Our target is a bacterial protein of the AIG2 family. The site we care about combines several helices with neighbouring strands and loops, and it is rich in charged side chains.

Here is the target sequence: MLHWYFAYGSNLDTGRLEDRVGRRNIEWRLARLDGYRLSFDKPANDGSGYAMVVPEKGHTVHGVLYTLQDHELEKLDKHEGAHKRQYVRRTITVTTHEGDSISAECYFAVSPSSGLRPRRVYLDLIINGAKGHNLSPAYIEWLQSLTAVDD

And here is the starting design, an 83-residue minibinder: MEKEEVKEILKRMFKLVNDFHQDAEHAINYLFLNVGKNNPEIRKALYELEDMFVDYSDRVEDILERIAKAAGVDDDEDLFRIR

A model of the two together, with the target as the first chain:
Amino acid sequence: MLHWYFAYGSNLDTGRLEDRVGRRNIEWRLARLDGYRLSFDKPANDGSGYAMVVPEKGHTVHGVLYTLQDHELEKLDKHEGAHKRQYVRRTITVTTHEGDSISAECYFAVSPSSGLRPRRVYLDLIINGAKGHNLSPAYIEWLQSLTAVDD
Amino acid sequence: MEKEEVKEILKRMFKLVNDFHQDAEHAINYLFLNVGKNNPEIRKALYELEDMFVDYSDRVEDILERIAKAAGVDDDEDLFRIR
């Protein structure tokens, strides 16, 4: 059974996504999640933050939709720590670049904090994935304007 | 009390496992970006490392959860959130 998965973090890099689920040439499309803002408030062990999405009217998270099989989503659940209550997977509606509304699986942080910033290497991974998929130039510029805890 | 001390020890073990995994992920991300992105051999090795750390973390935490349950301390939601 196939599902759409909406990526906004490290899985923006298709190669990383494919490696994590163990399949090549996974179908993808550009998409956006309206009414949410990208933040870095999922706590890491070093006081930095991992990517998450927060409801916020008037904002948009840009990302990539991938077609995944059930067992591939289960592999992602392990990487995202879903059974460890790190992230929870929920179905949400995203809009493709072409304007289609699609129901997709998306990870949400379970216990977010506030005021956190990503590590440079983690933020750079996200920026690199965004560039690799040619996400909107304004979104990429915004990502590049963010500061990391170790700058 | 005895149960409170057991909870504290288990919290420390969960934290140790989580810290090890997160530190490994940061290192893997660095290697991916700087030496692995365009080198298939290095990339394959980094995937194997990542999978190993995920499996290690899962297996250890599953055992810790079983210990918590058998010891009657698995009702503390904070035990499983420290990571």

Every structure and every effect on binding here is computed, and none is measured. Each trial makes one or more swaps in the best design so far, which we call the parent.

We begin with phenylalanine in place of the binder's Glu25, histidine in place of Phe32, lysine in place of Glu50 and leucine in place of Ser57. The design ranks far lower, and the parent stays. No reliable pose emerges, so we can read only the old contacts. Glu50 forms salt bridges with the target's Arg16 and Arg20, where lysine would plausibly be repelled. But Phe32's packing and Ser57's hydrogen bond are also at stake, so we cannot single out one swap.

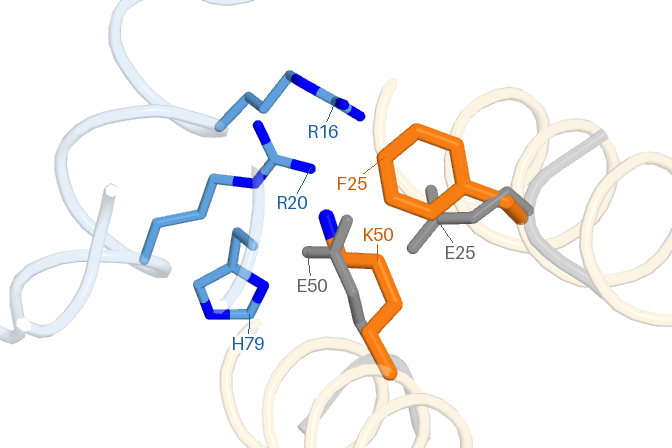
Lysine in place of Glu50 and phenylalanine in place of Glu25 by target Arg16, Arg20 and His79, with old side chains gray, new ones orange and target residues blue. Each close-up shows one of several predicted models, with close polar atoms joined by dashes; the discussion ignores those that don't recur across predictions.

Next come glutamate in place of Gln22 and asparagine in place of Lys37. The modelled interface improves, and this becomes the parent. Glu22 keeps glutamine's hydrogen bond to the backbone of target Asn45 and adds one to target Tyr50, whose hydroxyl suits a carboxylate. Asn37 gives up lysine's hydrogen bond to target Asn128. Glu22 looks the likelier contributor, though the swaps arrive together.

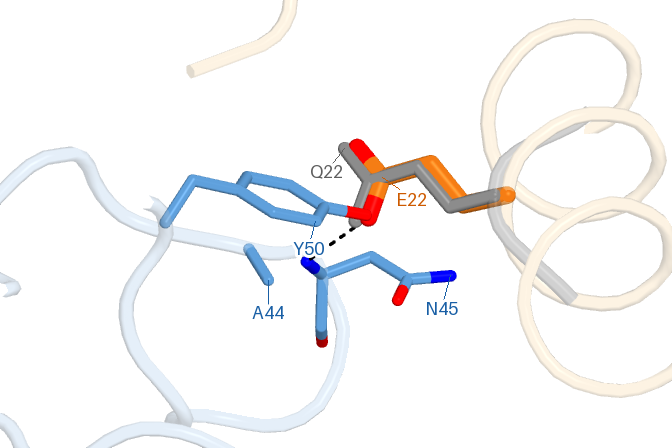
Glutamate in place of Gln22, with target Ala44, Asn45 and Tyr50.

Now take aspartate in place of Asn29, isoleucine in place of Tyr30, tyrosine in place of Phe32 and asparagine in place of Arg83. This design is predicted to bind better, and we carry all four forward. On the first helix, Asp29 replaces a hydrogen bond to target Arg16 with salt bridges to Arg16 and Arg20. Tyr32 packs more widely than phenylalanine and hydrogen-bonds to target Asp13, while Ile30 still rests on target Val121. Position 83 goes from faint contact to nothing steady. The pose also shifts, giving binder Arg43 salt bridges to target Glu18 and Asp19, so the credit belongs to the set.

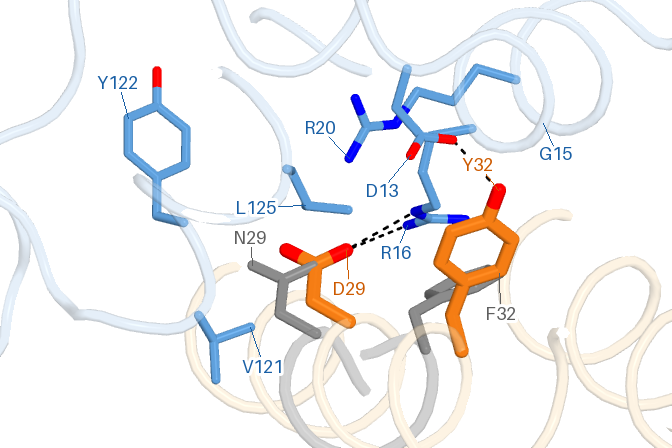
Aspartate in place of Asn29 and tyrosine in place of Phe32, with target Asp13, Arg16, Arg20 and Leu125.

Tyrosine in place of Phe80, in the binder's tail loop, is predicted to strengthen binding and joins the parent. Phenylalanine lies against target Arg85; tyrosine adds Lys84, and its backbone hydrogen-bonds to target Gln86. Binder Asn83 also settles against target Ala44 and Asn45. Perhaps the more polar ring seats the whole tail better on this polar surface.

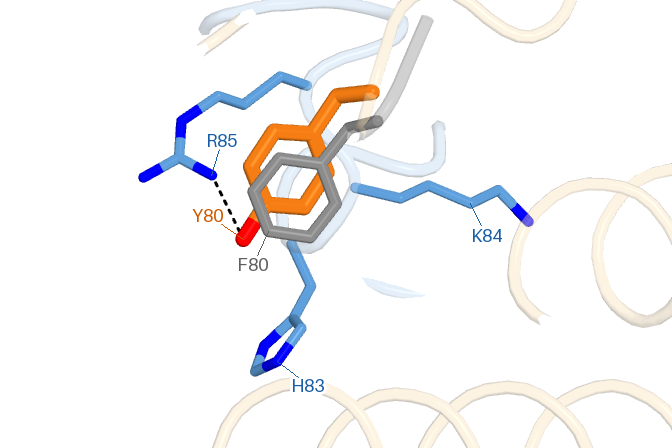
Tyrosine in place of Phe80, with target His83, Lys84 and Arg85.

With lysine back in place of Asn37, the ranking hardly moves, so asparagine stays. This loop position goes from no lasting contact to a salt bridge with target Asp13, while Tyr80 loses its backbone hydrogen bond. A new salt bridge, then, need not bring a net gain.

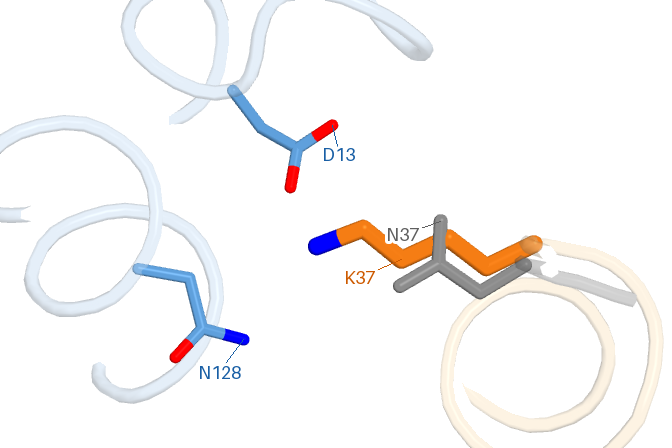
Lysine in place of Asn37, with target Asp13 and Asn128.

Serine in place of Asp58, on the second helix, leaves predicted binding about the same, and we keep the parent. Serine still touches target Lys78 but cannot form aspartate's salt bridge, which suggests that this charge pair contributes little.

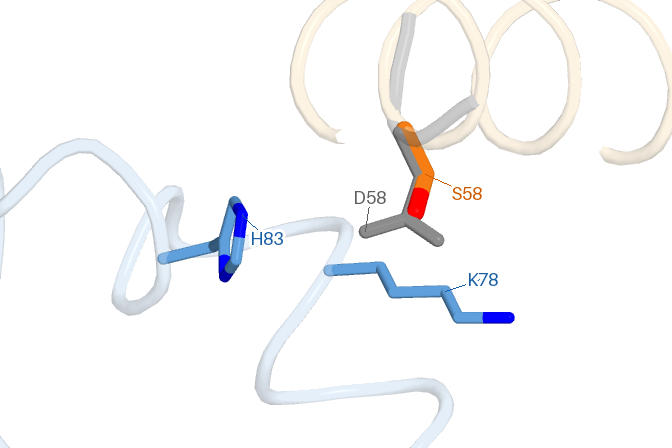
Serine in place of Asp58, with target Lys78 and His83.

With histidine in place of Asn18, the modelled interface deteriorates, and we drop the swap. Asparagine only grazes the target, whereas histidine packs against its Gln86. Meanwhile binder His21, Glu22 and Tyr80 lose hydrogen bonds to target His79, Tyr50 and Gln86, respectively. The larger ring may be unsettling its neighbours.

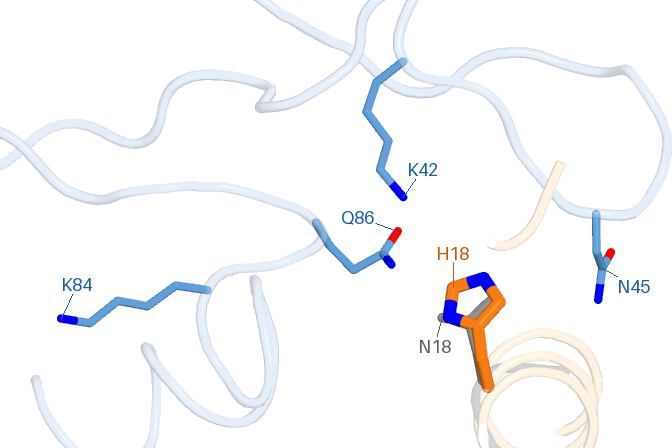
Histidine in place of Asn18, with target Lys42, Asn45, Lys84 and Gln86.

Alanine in place of Leu16 ranks about level with the parent, which stands. Neither side chain on the first helix holds a contact with the target. Binder His21 loses its hydrogen bond, apparently at little cost.

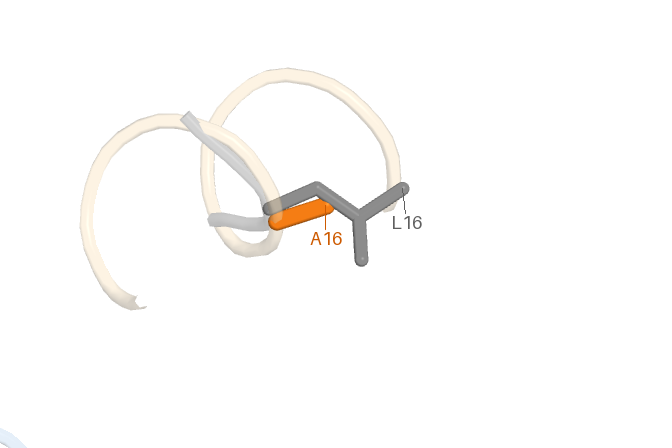
Alanine in place of Leu16, with no target residue near enough to draw.

What about tyrosine in place of Phe14? Predicted binding is essentially unchanged, and we keep phenylalanine. Neither ring engages the target, so the added hydroxyl finds no partner there. Tyr80's backbone bond disappears again, suggesting that it is dispensable.

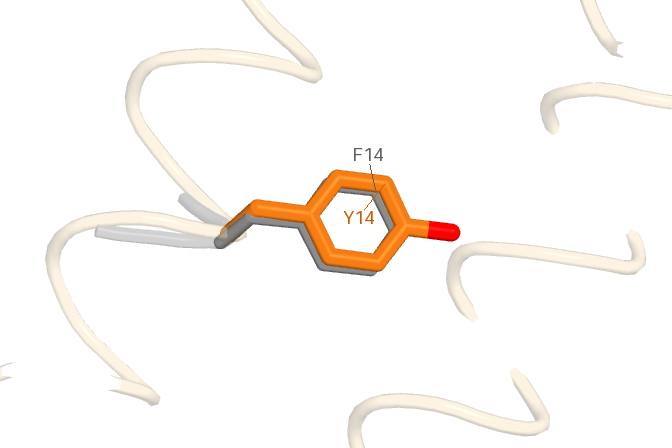
Tyrosine in place of Phe14, with no target residue within drawing range.

Leucine in place of the binder's Asp19, together with glutamine in place of Glu50, is predicted to weaken binding. The parent stays. Leucine packs on target Asn45 but cannot keep aspartate's hydrogen bond. Neutral glutamine trades the salt bridges with target Arg16 and Arg20 for a hydrogen bond to Arg16, and binder Glu22 lets go of target Tyr50. Either swap could be responsible.

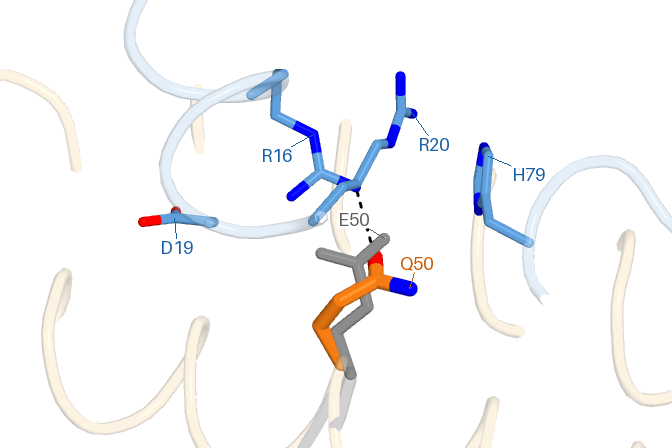
Glutamine in place of Glu50, with target Arg16, Asp19, Arg20 and His79.

Histidine in place of Glu50, on its own, is predicted to bind far worse, and we discard it. The salt bridges to target Arg16 and Arg20 vanish, leaving a ring that merely brushes Arg20 and His79. Binder Asp29 loses its bridge to Arg20 as well. Here position 50 is isolated, and we can infer that its negative charge helps organise this arginine patch.

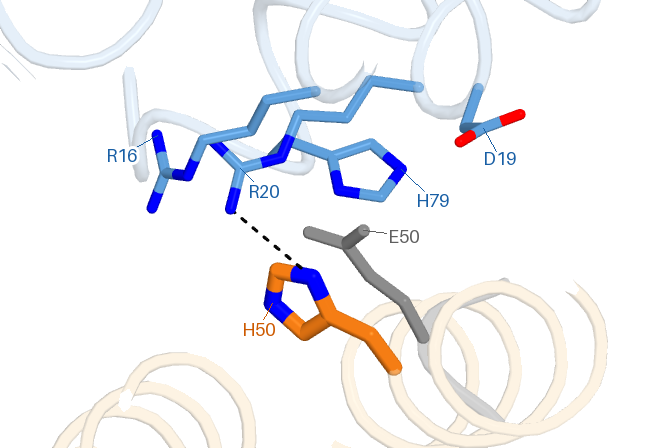
Histidine in place of Glu50, with target Arg16, Asp19, Arg20 and His79.

Valine in place of Ile30 makes no real difference to the ranking, so isoleucine remains. Both branched, nonpolar side chains pack on target Val121, and the extra carbon seems unnecessary.

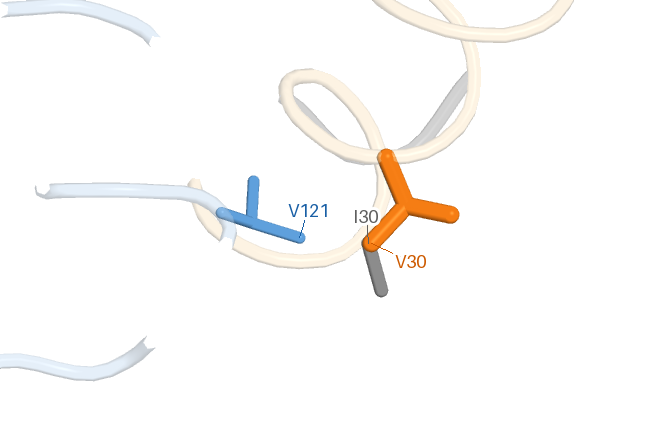
Valine in place of Ile30, with target Val121.

Now we combine valine in place of Asp23, asparagine in place of Glu50, leucine in place of Asp58 and phenylalanine in place of Tyr80. The modelled interface deteriorates sharply, and none is kept. Val23 loses the hydrogen bond to target Asn45. Asn50 bonds to target His79 instead of pairing with the arginines. Leu58 exchanges a salt bridge for extra packing on target His83, and Phe80 scarcely reaches target Lys84. Earlier single swaps make positions 50 and 80 the leading suspects.

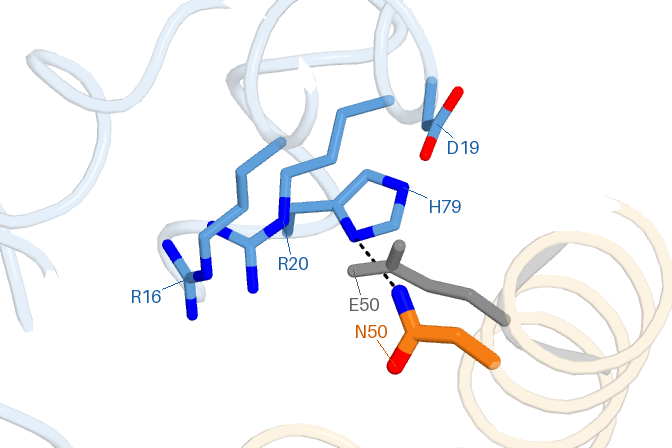
Asparagine in place of Glu50, with target Arg16, Asp19, Arg20 and His79.

Consider tyrosine in place of Asn18, glutamate in place of Val54, glutamine in place of Glu65 and serine in place of Tyr80. This design ranks lower, so the parent holds. Tyr18 gains hydrogen bonds to target Lys42 and Gln86, and Glu54 trades packing on target Lys78 for a bond to His79. But Gln65 loses hold of target His83, Ser80 gives up the ring's packing, and binder Asn83 leaves target Pro43. The losses appear to outweigh the gains, though we cannot apportion them.

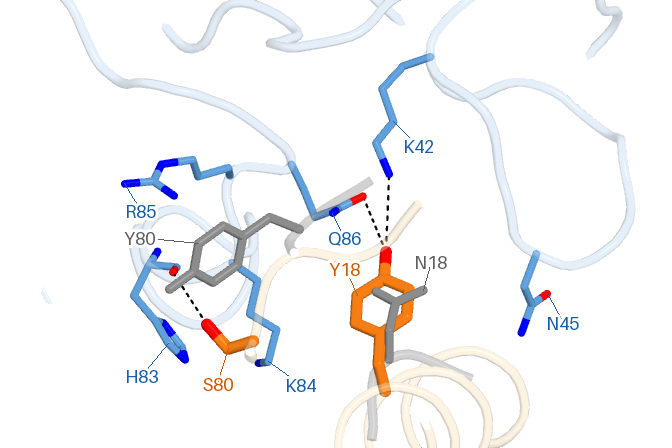
Tyrosine in place of Asn18 and serine in place of Tyr80, with target Lys42, Lys84, Arg85 and Gln86.

Pair valine in place of Ile30 with serine in place of Tyr80, and the design is predicted to bind worse. We keep neither. Val30 still packs on target Val121 and was harmless alone, which points to serine. It hydrogen-bonds to the backbone of target Lys84 but lacks a ring to lay against Lys84 and Arg85. Binder Asn83 also loses its contacts with target Pro43, Ala44 and Asn45.

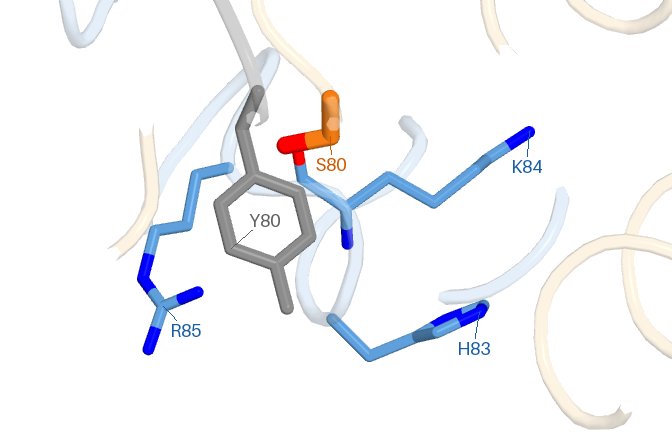
Serine in place of Tyr80, with target His83, Lys84 and Arg85.

Histidine in place of Arg43 leaves the modelled interface about as good as before, and arginine stays. Its salt bridges to target Glu18 and Asp19 give way to a hydrogen bond and packing with Asp19. Arginine also sits near the target's Arg24, so relief from repulsion may offset the loss.

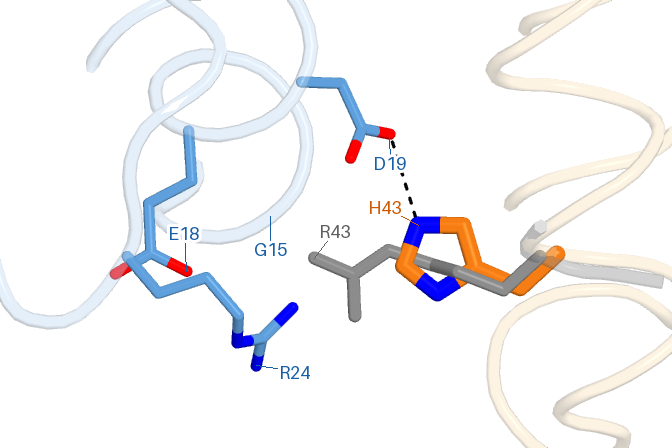
Histidine in place of Arg43, with target Gly15, Glu18, Asp19 and Arg24.

Our best design is therefore the one from the fourth trial, carrying Glu22, Asp29, Ile30, Tyr32, Asn37, Tyr80 and Asn83. It ranks far higher than the start, with a confidently predicted interface.

Here is its sequence: MEKEEVKEILKRMFKLVNDFHEDAEHAIDILYLNVGNNNPEIRKALYELEDMFVDYSDRVEDILERIAKAAGVDDDEDLYRIN

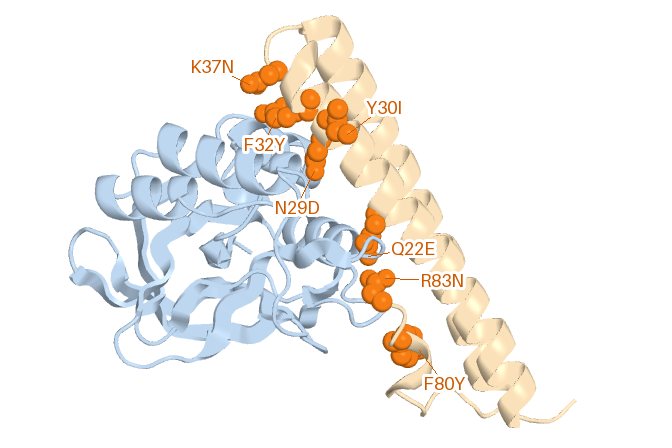
The whole final complex, with the target pale blue, the binder pale orange and side chains that differ from the start as orange spheres.

So what does this target want? Above all, the predictions favor negative charge facing its Arg16 and Arg20, supplied by binder Glu50 alongside Glu25 and Asp29. They favor an aromatic ring at binder position 80, preferably tyrosine, against target Lys84 and Arg85. Binder Glu22 bonding to target Tyr50 and binder Tyr32 bonding to target Asp13 also look useful, though neither is tested alone. At binder position 30, either isoleucine or valine serves against target Val121.

The predictions tolerate the single swaps tried at binder positions 14, 16, 37, 43 and 58. They argue against removing the acid at 50, shrinking the ring at 80 to serine, or putting histidine at 18.